Biochemist: The target is bacterial small ribosomal subunit protein uS17: MTENGNEAPAKRVREGVVVSAKMNKTISVLVTRLLTHSKFKKIIKRHVKYFAHDEKNEAKEGSRVQIVESRPLSKTKRWRLVKVLPS

The starting binder is a nanobody, numbered sequentially along its chain: QVQLQESGGGLVQPGGSLRLSCAASGRIFGIHIWSWFRQAPGKEREFVAVALESGTRRFYADSVQGRFTVSRDDAKNTVYLQMNSLKPEDTAVYYCAITQVNPDNSYHRYWGQGTQVTVSS

Predicted complex (target, then binder):
């Protein structure tokens, strides 16, 4: 296994909507997911806000984005922007 | 597939108010997130507001915070945008959008046709 310069893909990739881009190189991404209990046939909705690193400040509020789980960059920033998706 | 119809646009003087409506028809699968965008002449489409299905959580662009309010009427499959203290820079075509979260957690976004809002003396 190579050093950190080898960007192995993060385990989790998520799609979400940017709800804040006020901070330098940091976006707040709202991720909404459905979980289904097969045993009880219930749909569980989860709305989780993640902070993601946006090195180039390329995402804007309202953008659909893909983010990937990464090593902690700060207490709360554990994701990185992969790309801005078409709207 | 979902079809969206905006209404309520028009000409208004600075400081005035308008209420936009967006009604959805057709099939909506899973949960969905309503949003408003706008596009001024010669500019890229920009975010205005988003309303989550799960109650009162709302997010607004800085340029409209405190002046615009988004609300939902799930019984009528309709979302509203109340626009107060309108300024000439709010002049744009306003679009509603639904972002549907499918059972496989993929997103699909549907757009309305737009309604013109013109703020001019």
């Amino acid at each position: 296994m190579t050093e950190n310069g080898n960007e192995a893909p993060a385990k989790r990739v998520r799609e979400g909507v940017v709800v804040s881009a006020k901070m330098n190189k940091t976006i707040s991404v709202l991720v909404t997911r459905l979980l289904t209990h097969s045993k009880f046939k219930k749909i569980i909705k989860r709305h989780v806000k993640y902070f993601a690193h946006d090195e180039k400040n390329e995402a804007k509020e309202g953008s659909r984005v893909q983010i990937v789980e990464s090593r902690p960059l700060s207490k709360t920033k554990r994701w990185r922007l992969v790309k801005v998706l078409p709207s | 597939q979902v079809q969206l119809q905006e209404s309520g646009g028009g000409l208004v003087q600075p400081g005035g108010s308008l209420r936009l409506s967006c009604a959805a028809s057709g099939r909506i699968f899973g949960i969905h997130i309503w949003s408003w965008f706008r596009q001024a002449p010669g500019k890229e489409r920009e975010f205005v507001a988003v309303a989550l299905e799960s109650g009162t959580r709302r997010f607004y662009a800085d340029s409209v915070q405190g002046r615009f309010t988004v609300s939902r009427d799930d019984a009528k499959n309709t979302v509203y945008l109340q626009m107060n203290s309108l300024k000439p820079e709010d002049t744009a075509v306003y679009y509603c959008a639904i972002t549907q979260v499918n059972p496989d957690n993929s997103y699909h976004r549907y757009w309305g046709q737009g309604t013109q809002v013109t703020v001019s003396s």

Where do they meet?

Structural biologist: Mostly on the target's strands, where Val17, Val19, Leu30, Thr32 and Leu34 offer packing surface near charged residues such as Glu15, Arg33, Lys45 and Arg64. The binder uses all three CDR loops and some framework. These structures, like every change in binding, come from computation rather than measurement.

Biochemist: What does Pro103Tyr + Tyr107Leu do in CDR3?

Structural biologist: Computed binding is about unchanged. Position 103 only grazes target Leu34 either way. Leucine gives up Tyr107's hydrogen bonds to the backbone of target Glu15 and Thr32, but packs against Glu15, Gly16 and Arg64 and forms backbone hydrogen bonds with Glu15 and Arg64, which may compensate. The starting design remains the current lead.

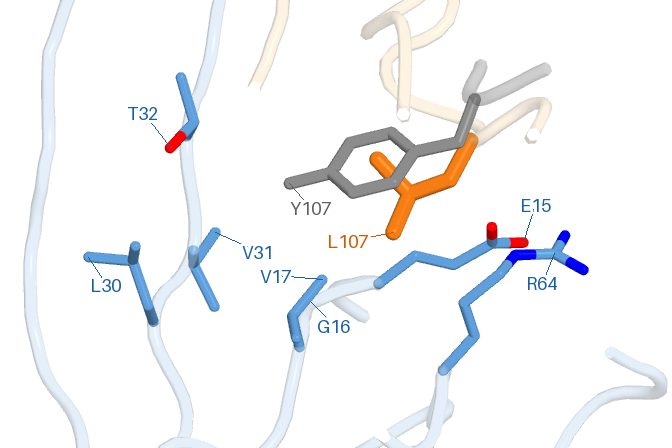
Tyr107Leu near target Glu15, Gly16 and Arg64, with the old side chain gray, the new one orange and target residues blue. The close-ups each come from a single predicted structure, whose polar contacts are dashed; only those that persist from model to model count as bonds in the text.

Biochemist: And Asn105Phe + Tyr107Arg?

Structural biologist: It comes out behind in the prediction, with no reliable placement. Phenylalanine cannot reproduce Asn105's hydrogen bond to the backbone of target Leu34, and arginine would bring positive charge near target Arg64. Either could matter.

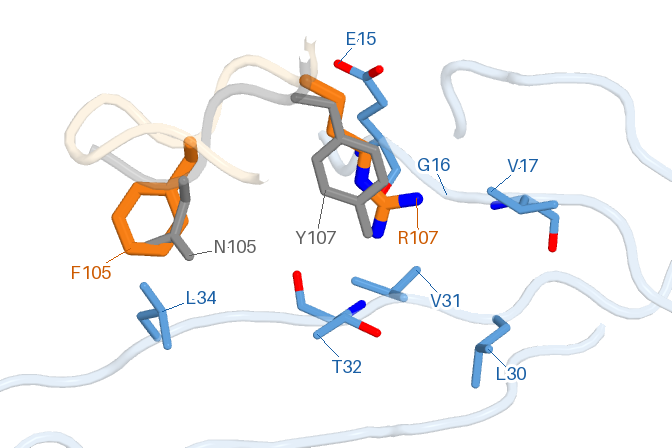
Asn105Phe + Tyr107Arg laid onto the earlier pose, near target Glu15, Thr32 and Leu34.

Biochemist: What about Glu53Gln + Phe59Ile in CDR2?

Structural biologist: That candidate is predicted to bind worse, and its pose is uncertain. Glutamine lacks the charge for Glu53's salt bridge with target Lys45, while isoleucine replaces a ring resting on target Val19.

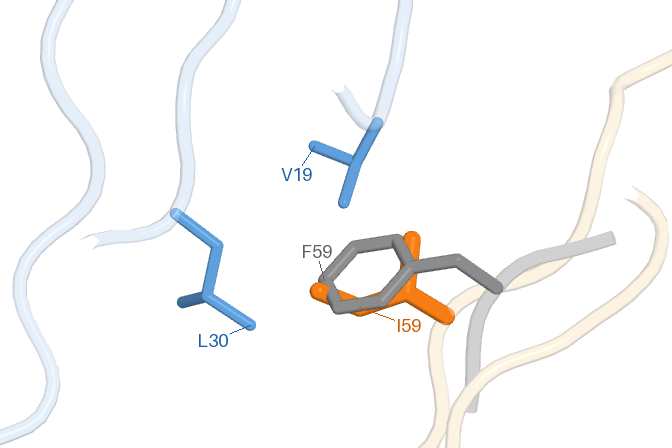
Phe59Ile beside target Val19 and Leu30.

Biochemist: How does Ile33His + Leu52Val fare?

Structural biologist: Computed binding goes up sharply, making it the current lead. In CDR1, Ile33 hardly reaches target Thr32, whereas histidine packs against it and forms a hydrogen bond. In CDR2, the smaller valine still packs on target Leu30. Binder Tyr107 also gains a backbone hydrogen bond to target Glu15. A polar partner plausibly suits threonine's hydroxyl, though neither mutation is isolated.

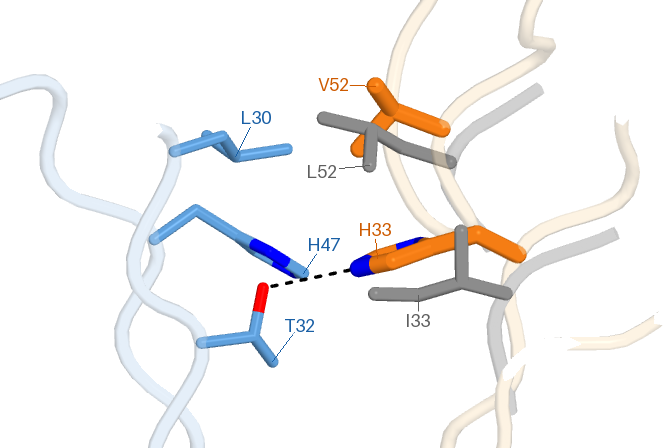
Ile33His + Leu52Val near target Leu30, Thr32 and His47.

Biochemist: With those carried forward, what does Val101Ile + Asn105Gly do?

Structural biologist: It is predicted to destabilize the complex greatly. Isoleucine packs on target Thr32 as valine does, but glycine loses Asn105's packing on target Arg33 and its bond to Leu34, and may loosen CDR3. Binder Ser54 also loses its hydrogen bond to target His47.

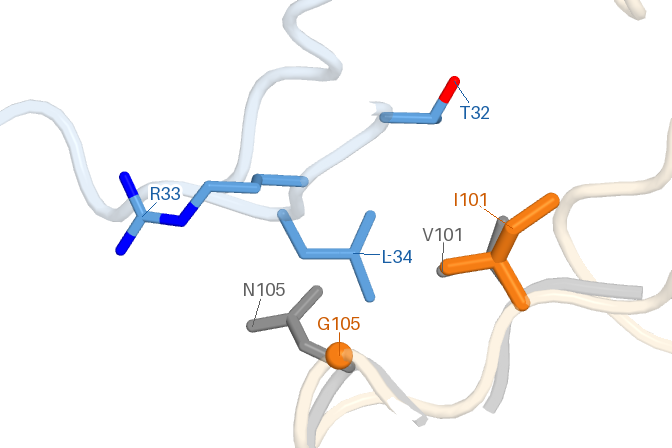
Val101Ile + Asn105Gly near target Thr32, Arg33 and Leu34.

Biochemist: And Thr99Ile + Val101Asn, also in CDR3?

Structural biologist: It comes out far behind in the prediction, without a trustworthy pose. Thr99 only brushes target Val17, while Val101 packs on Thr32. Asparagine may suit that nonpolar contact poorly, but the cause is unresolved.

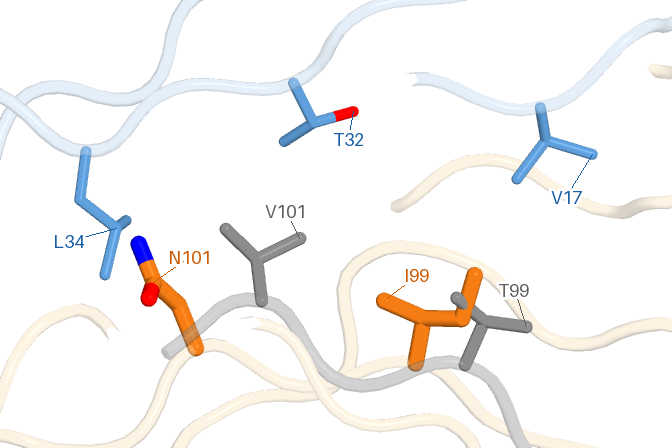
Thr99Ile + Val101Asn near target Val17, Thr32 and Leu34.

Biochemist: What happens with Phe59Tyr + Thr99Lys?

Structural biologist: Computed binding drops steeply, and no convincing arrangement emerges. The mutations would put a hydroxyl near target Val19 and a charge near Val17, both potentially costly beside hydrophobic side chains.

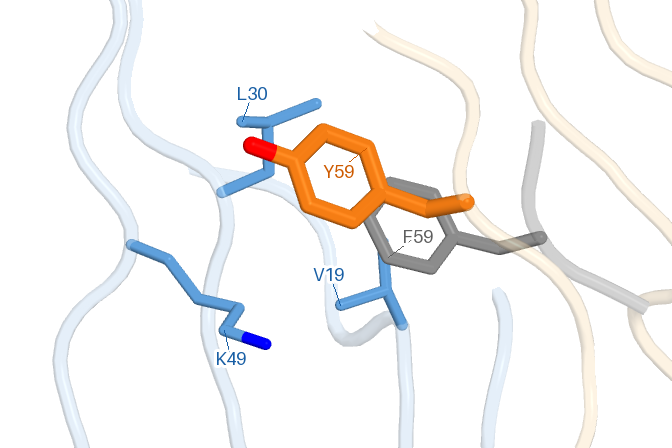
Phe59Tyr near target Val19, Leu30 and Lys49.

Biochemist: How about Val52Trp + Tyr107Glu?

Structural biologist: It is predicted to bind much worse, with its position on the target uncertain. Tryptophan may be too bulky where valine meets target Leu30. Glutamate would replace the ring lying across target Glu15, Gly16, Val17 and Arg64, and might repel Glu15.

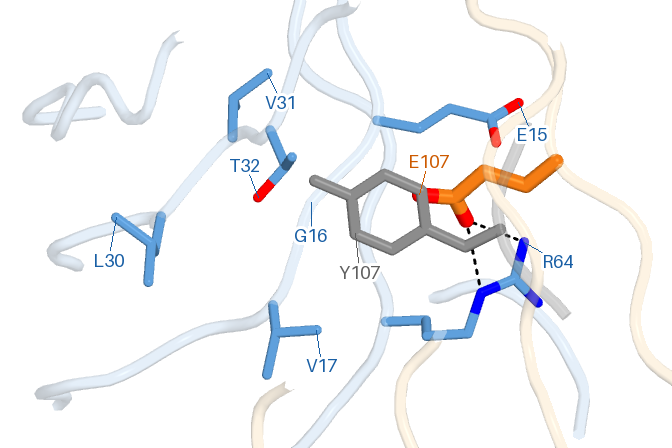
Tyr107Glu near target Glu15, Val17 and Arg64.

Biochemist: What does His33Leu + Asn102Trp give?

Structural biologist: Computed binding goes down. Leucine packs on target Val17 and Leu30 but loses histidine's contacts with Thr32, and binder Tyr107 loses its backbone bond to Glu15. Position 102 stays peripheral, skimming target Leu34. This supports the inference that position 33 benefits from hydrogen bonding.

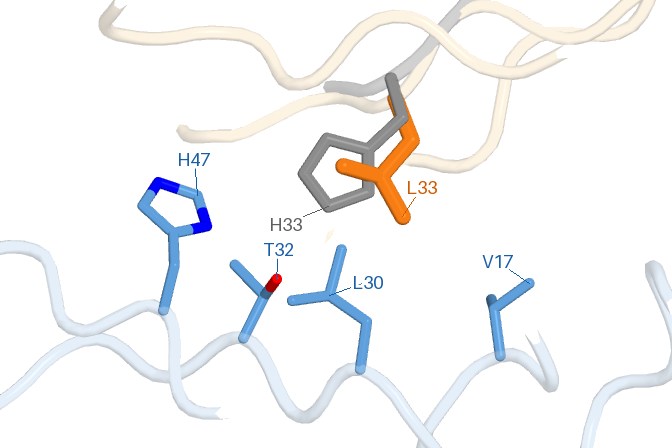
His33Leu near target Val17, Leu30 and Thr32.

Biochemist: And Ile31Val + Tyr107Leu?

Structural biologist: It comes out about level in the prediction, so the current lead stays. In CDR1, valine loses isoleucine's contact with target Thr32 but keeps Leu34 and Lys45. Leu107 retains the backbone bonds and much of tyrosine's packing. Elsewhere, binder Val101 gains packing on target Leu34, while binder Arg109 approaches the like-charged target Arg64.

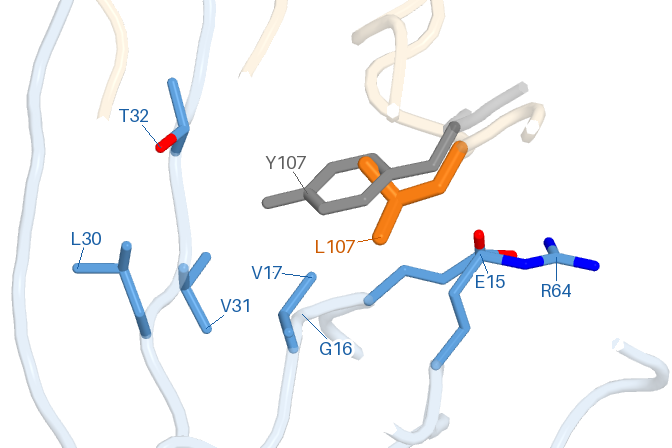
Tyr107Leu near target Glu15, Gly16 and Arg64.

Biochemist: What about Phe59Leu + Tyr107Leu?

Structural biologist: The pair is predicted to destabilize the complex severely, leaving no dependable pose. Since Leu107 is tolerated in other pairings, suspicion falls on position 59, where phenylalanine may fit against target Val19 particularly well.

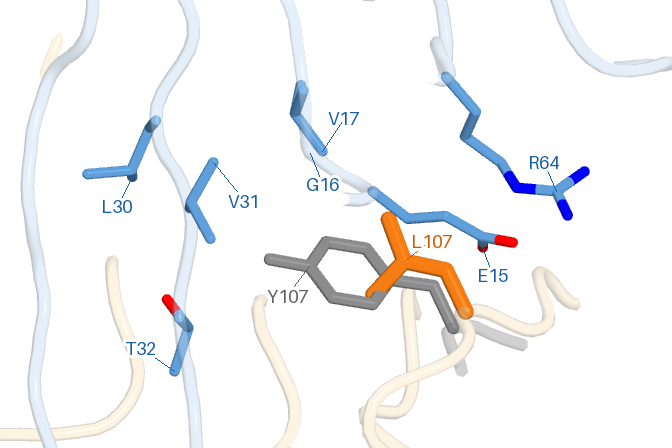
Tyr107Leu with target Glu15, Val17 and Arg64.

Biochemist: How does Ile31Met + Asn105Arg do?

Structural biologist: Computed binding falls a long way, and the placement is doubtful. Flexible methionine replaces a branched side chain packed on target Thr32, Leu34 and Lys45. Arginine would trade Asn105's neutral amide for a positive charge beside target Arg33.

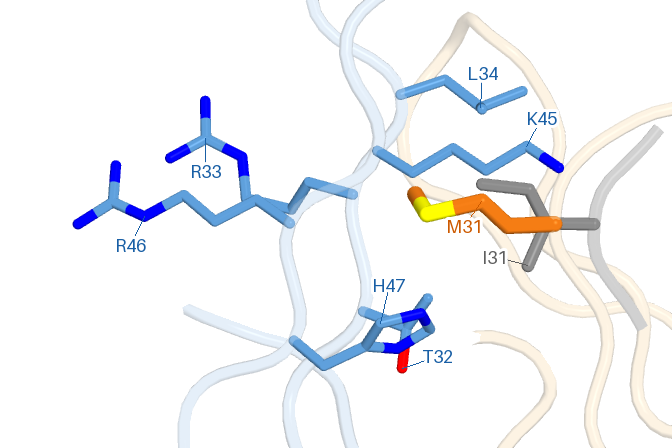
Ile31Met near target Thr32, Leu34 and Lys45.

Biochemist: And Ser54Tyr + Pro103Ala?

Structural biologist: That one is predicted to bind far worse. In CDR2, Ser54 hydrogen-bonds to target His47, whereas tyrosine finds no lasting contact, perhaps because it is too large. Position 103 still only grazes target Leu34, although removing proline could affect the loop's shape.

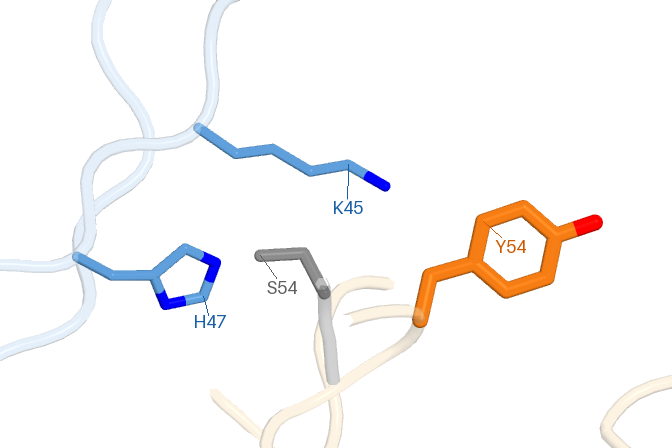
Ser54Tyr near target Lys45 and His47.

Biochemist: What comes of Asn105Arg + Tyr107Ser?

Structural biologist: It lands far behind in the prediction. Arg105 loses asparagine's bond to target Leu34 and sits near the like-charged Arg33. Ser107 hydrogen-bonds to target Glu15 and Arg64 but loses tyrosine's packing, which those bonds may not replace. Binder Glu53 gains packing on target His47, while Ser54 loses its bond there.

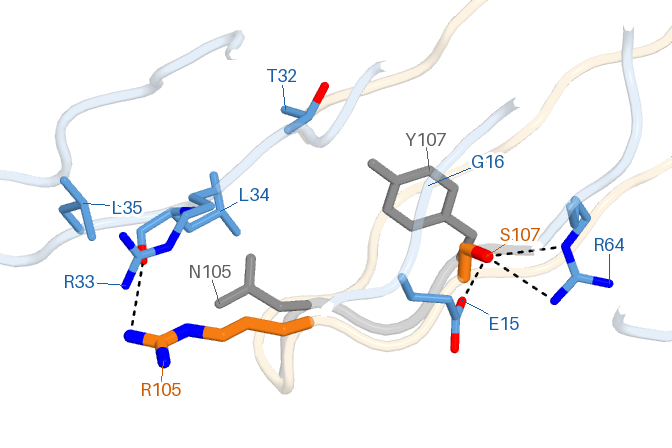
Asn105Arg + Tyr107Ser near target Glu15, Arg33, Leu34 and Arg64.

Biochemist: And Asn102Tyr + Tyr107Asp?

Structural biologist: Computed binding goes down heavily, with no credible pose. Asn102 makes little contact to lose, so a likelier cause is the short, charged aspartate replacing the ring beside target Glu15.

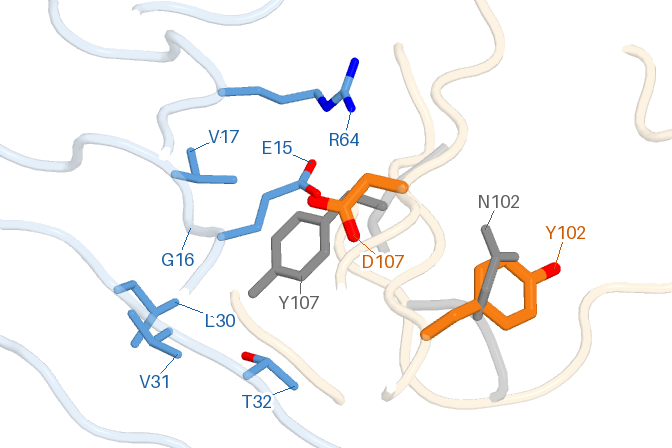
Asn102Tyr + Tyr107Asp laid onto the earlier pose, near target Glu15, Val17 and Arg64.

Biochemist: What does Ile31Val + Glu53Asp do?

Structural biologist: It is predicted to stabilize the complex and becomes the current lead. Val31 again keeps target Leu34 and Lys45 while losing Thr32. Aspartate preserves the salt bridge to Lys45, packs on Lys45 and His47, and hydrogen-bonds to His47. Binder Ser54 switches its bond from His47 to Lys45, and binder Arg57 now packs on His47. The shorter acid may draw CDR2 into a closer fit, though its effect is not isolated.

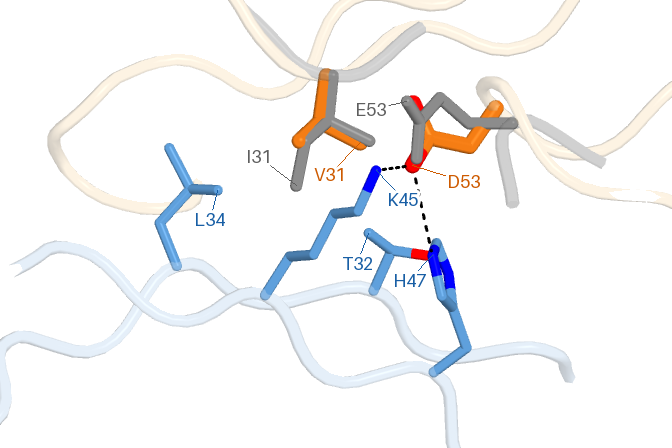
Ile31Val + Glu53Asp near target Thr32, Leu34, Lys45 and His47.

Biochemist: Which design is best overall?

Structural biologist: That one, carrying Ile31Val + Ile33His + Leu52Val + Glu53Asp. It is predicted to bind far better than the start, with a confidently modelled interface: QVQLQESGGGLVQPGGSLRLSCAASGRIFGVHHWSWFRQAPGKEREFVAVAVDSGTRRFYADSVQGRFTVSRDDAKNTVYLQMNSLKPEDTAVYYCAITQVNPDNSYHRYWGQGTQVTVSS

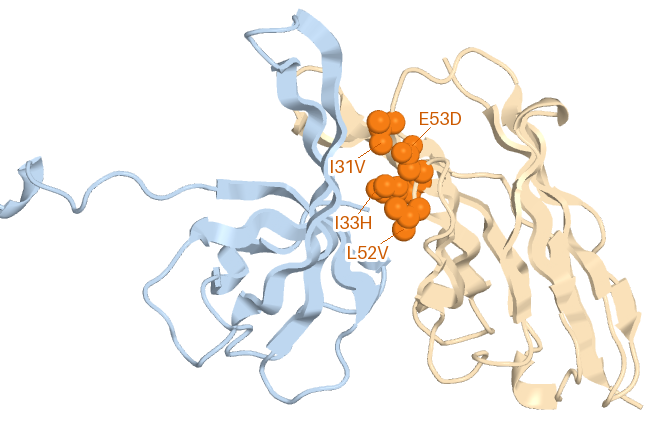
The final complex, with the target pale blue, the binder pale orange and the side chains that differ from the start as orange spheres.

Biochemist: So what does this target want from a binder?

Structural biologist: Allowing for the paired mutations, the predictions favor histidine at binder position 33 for target Thr32, and a short acid at 53 with serine at 54 for target Lys45 and His47. They favor compact, branched hydrophobic residues at 31, 52 and 101, phenylalanine at 59 against target Val19, asparagine at 105 for the Leu34 backbone, and tyrosine or leucine at 107. The framework contributes too, with binder Glu44 and Asp62 forming salt bridges to target Lys60 and Lys22.

The predictions argue against bulky rings at 52 or 54, replacing Thr99, positive charge at 105 beside target Arg33, and charged or small polar side chains at 107.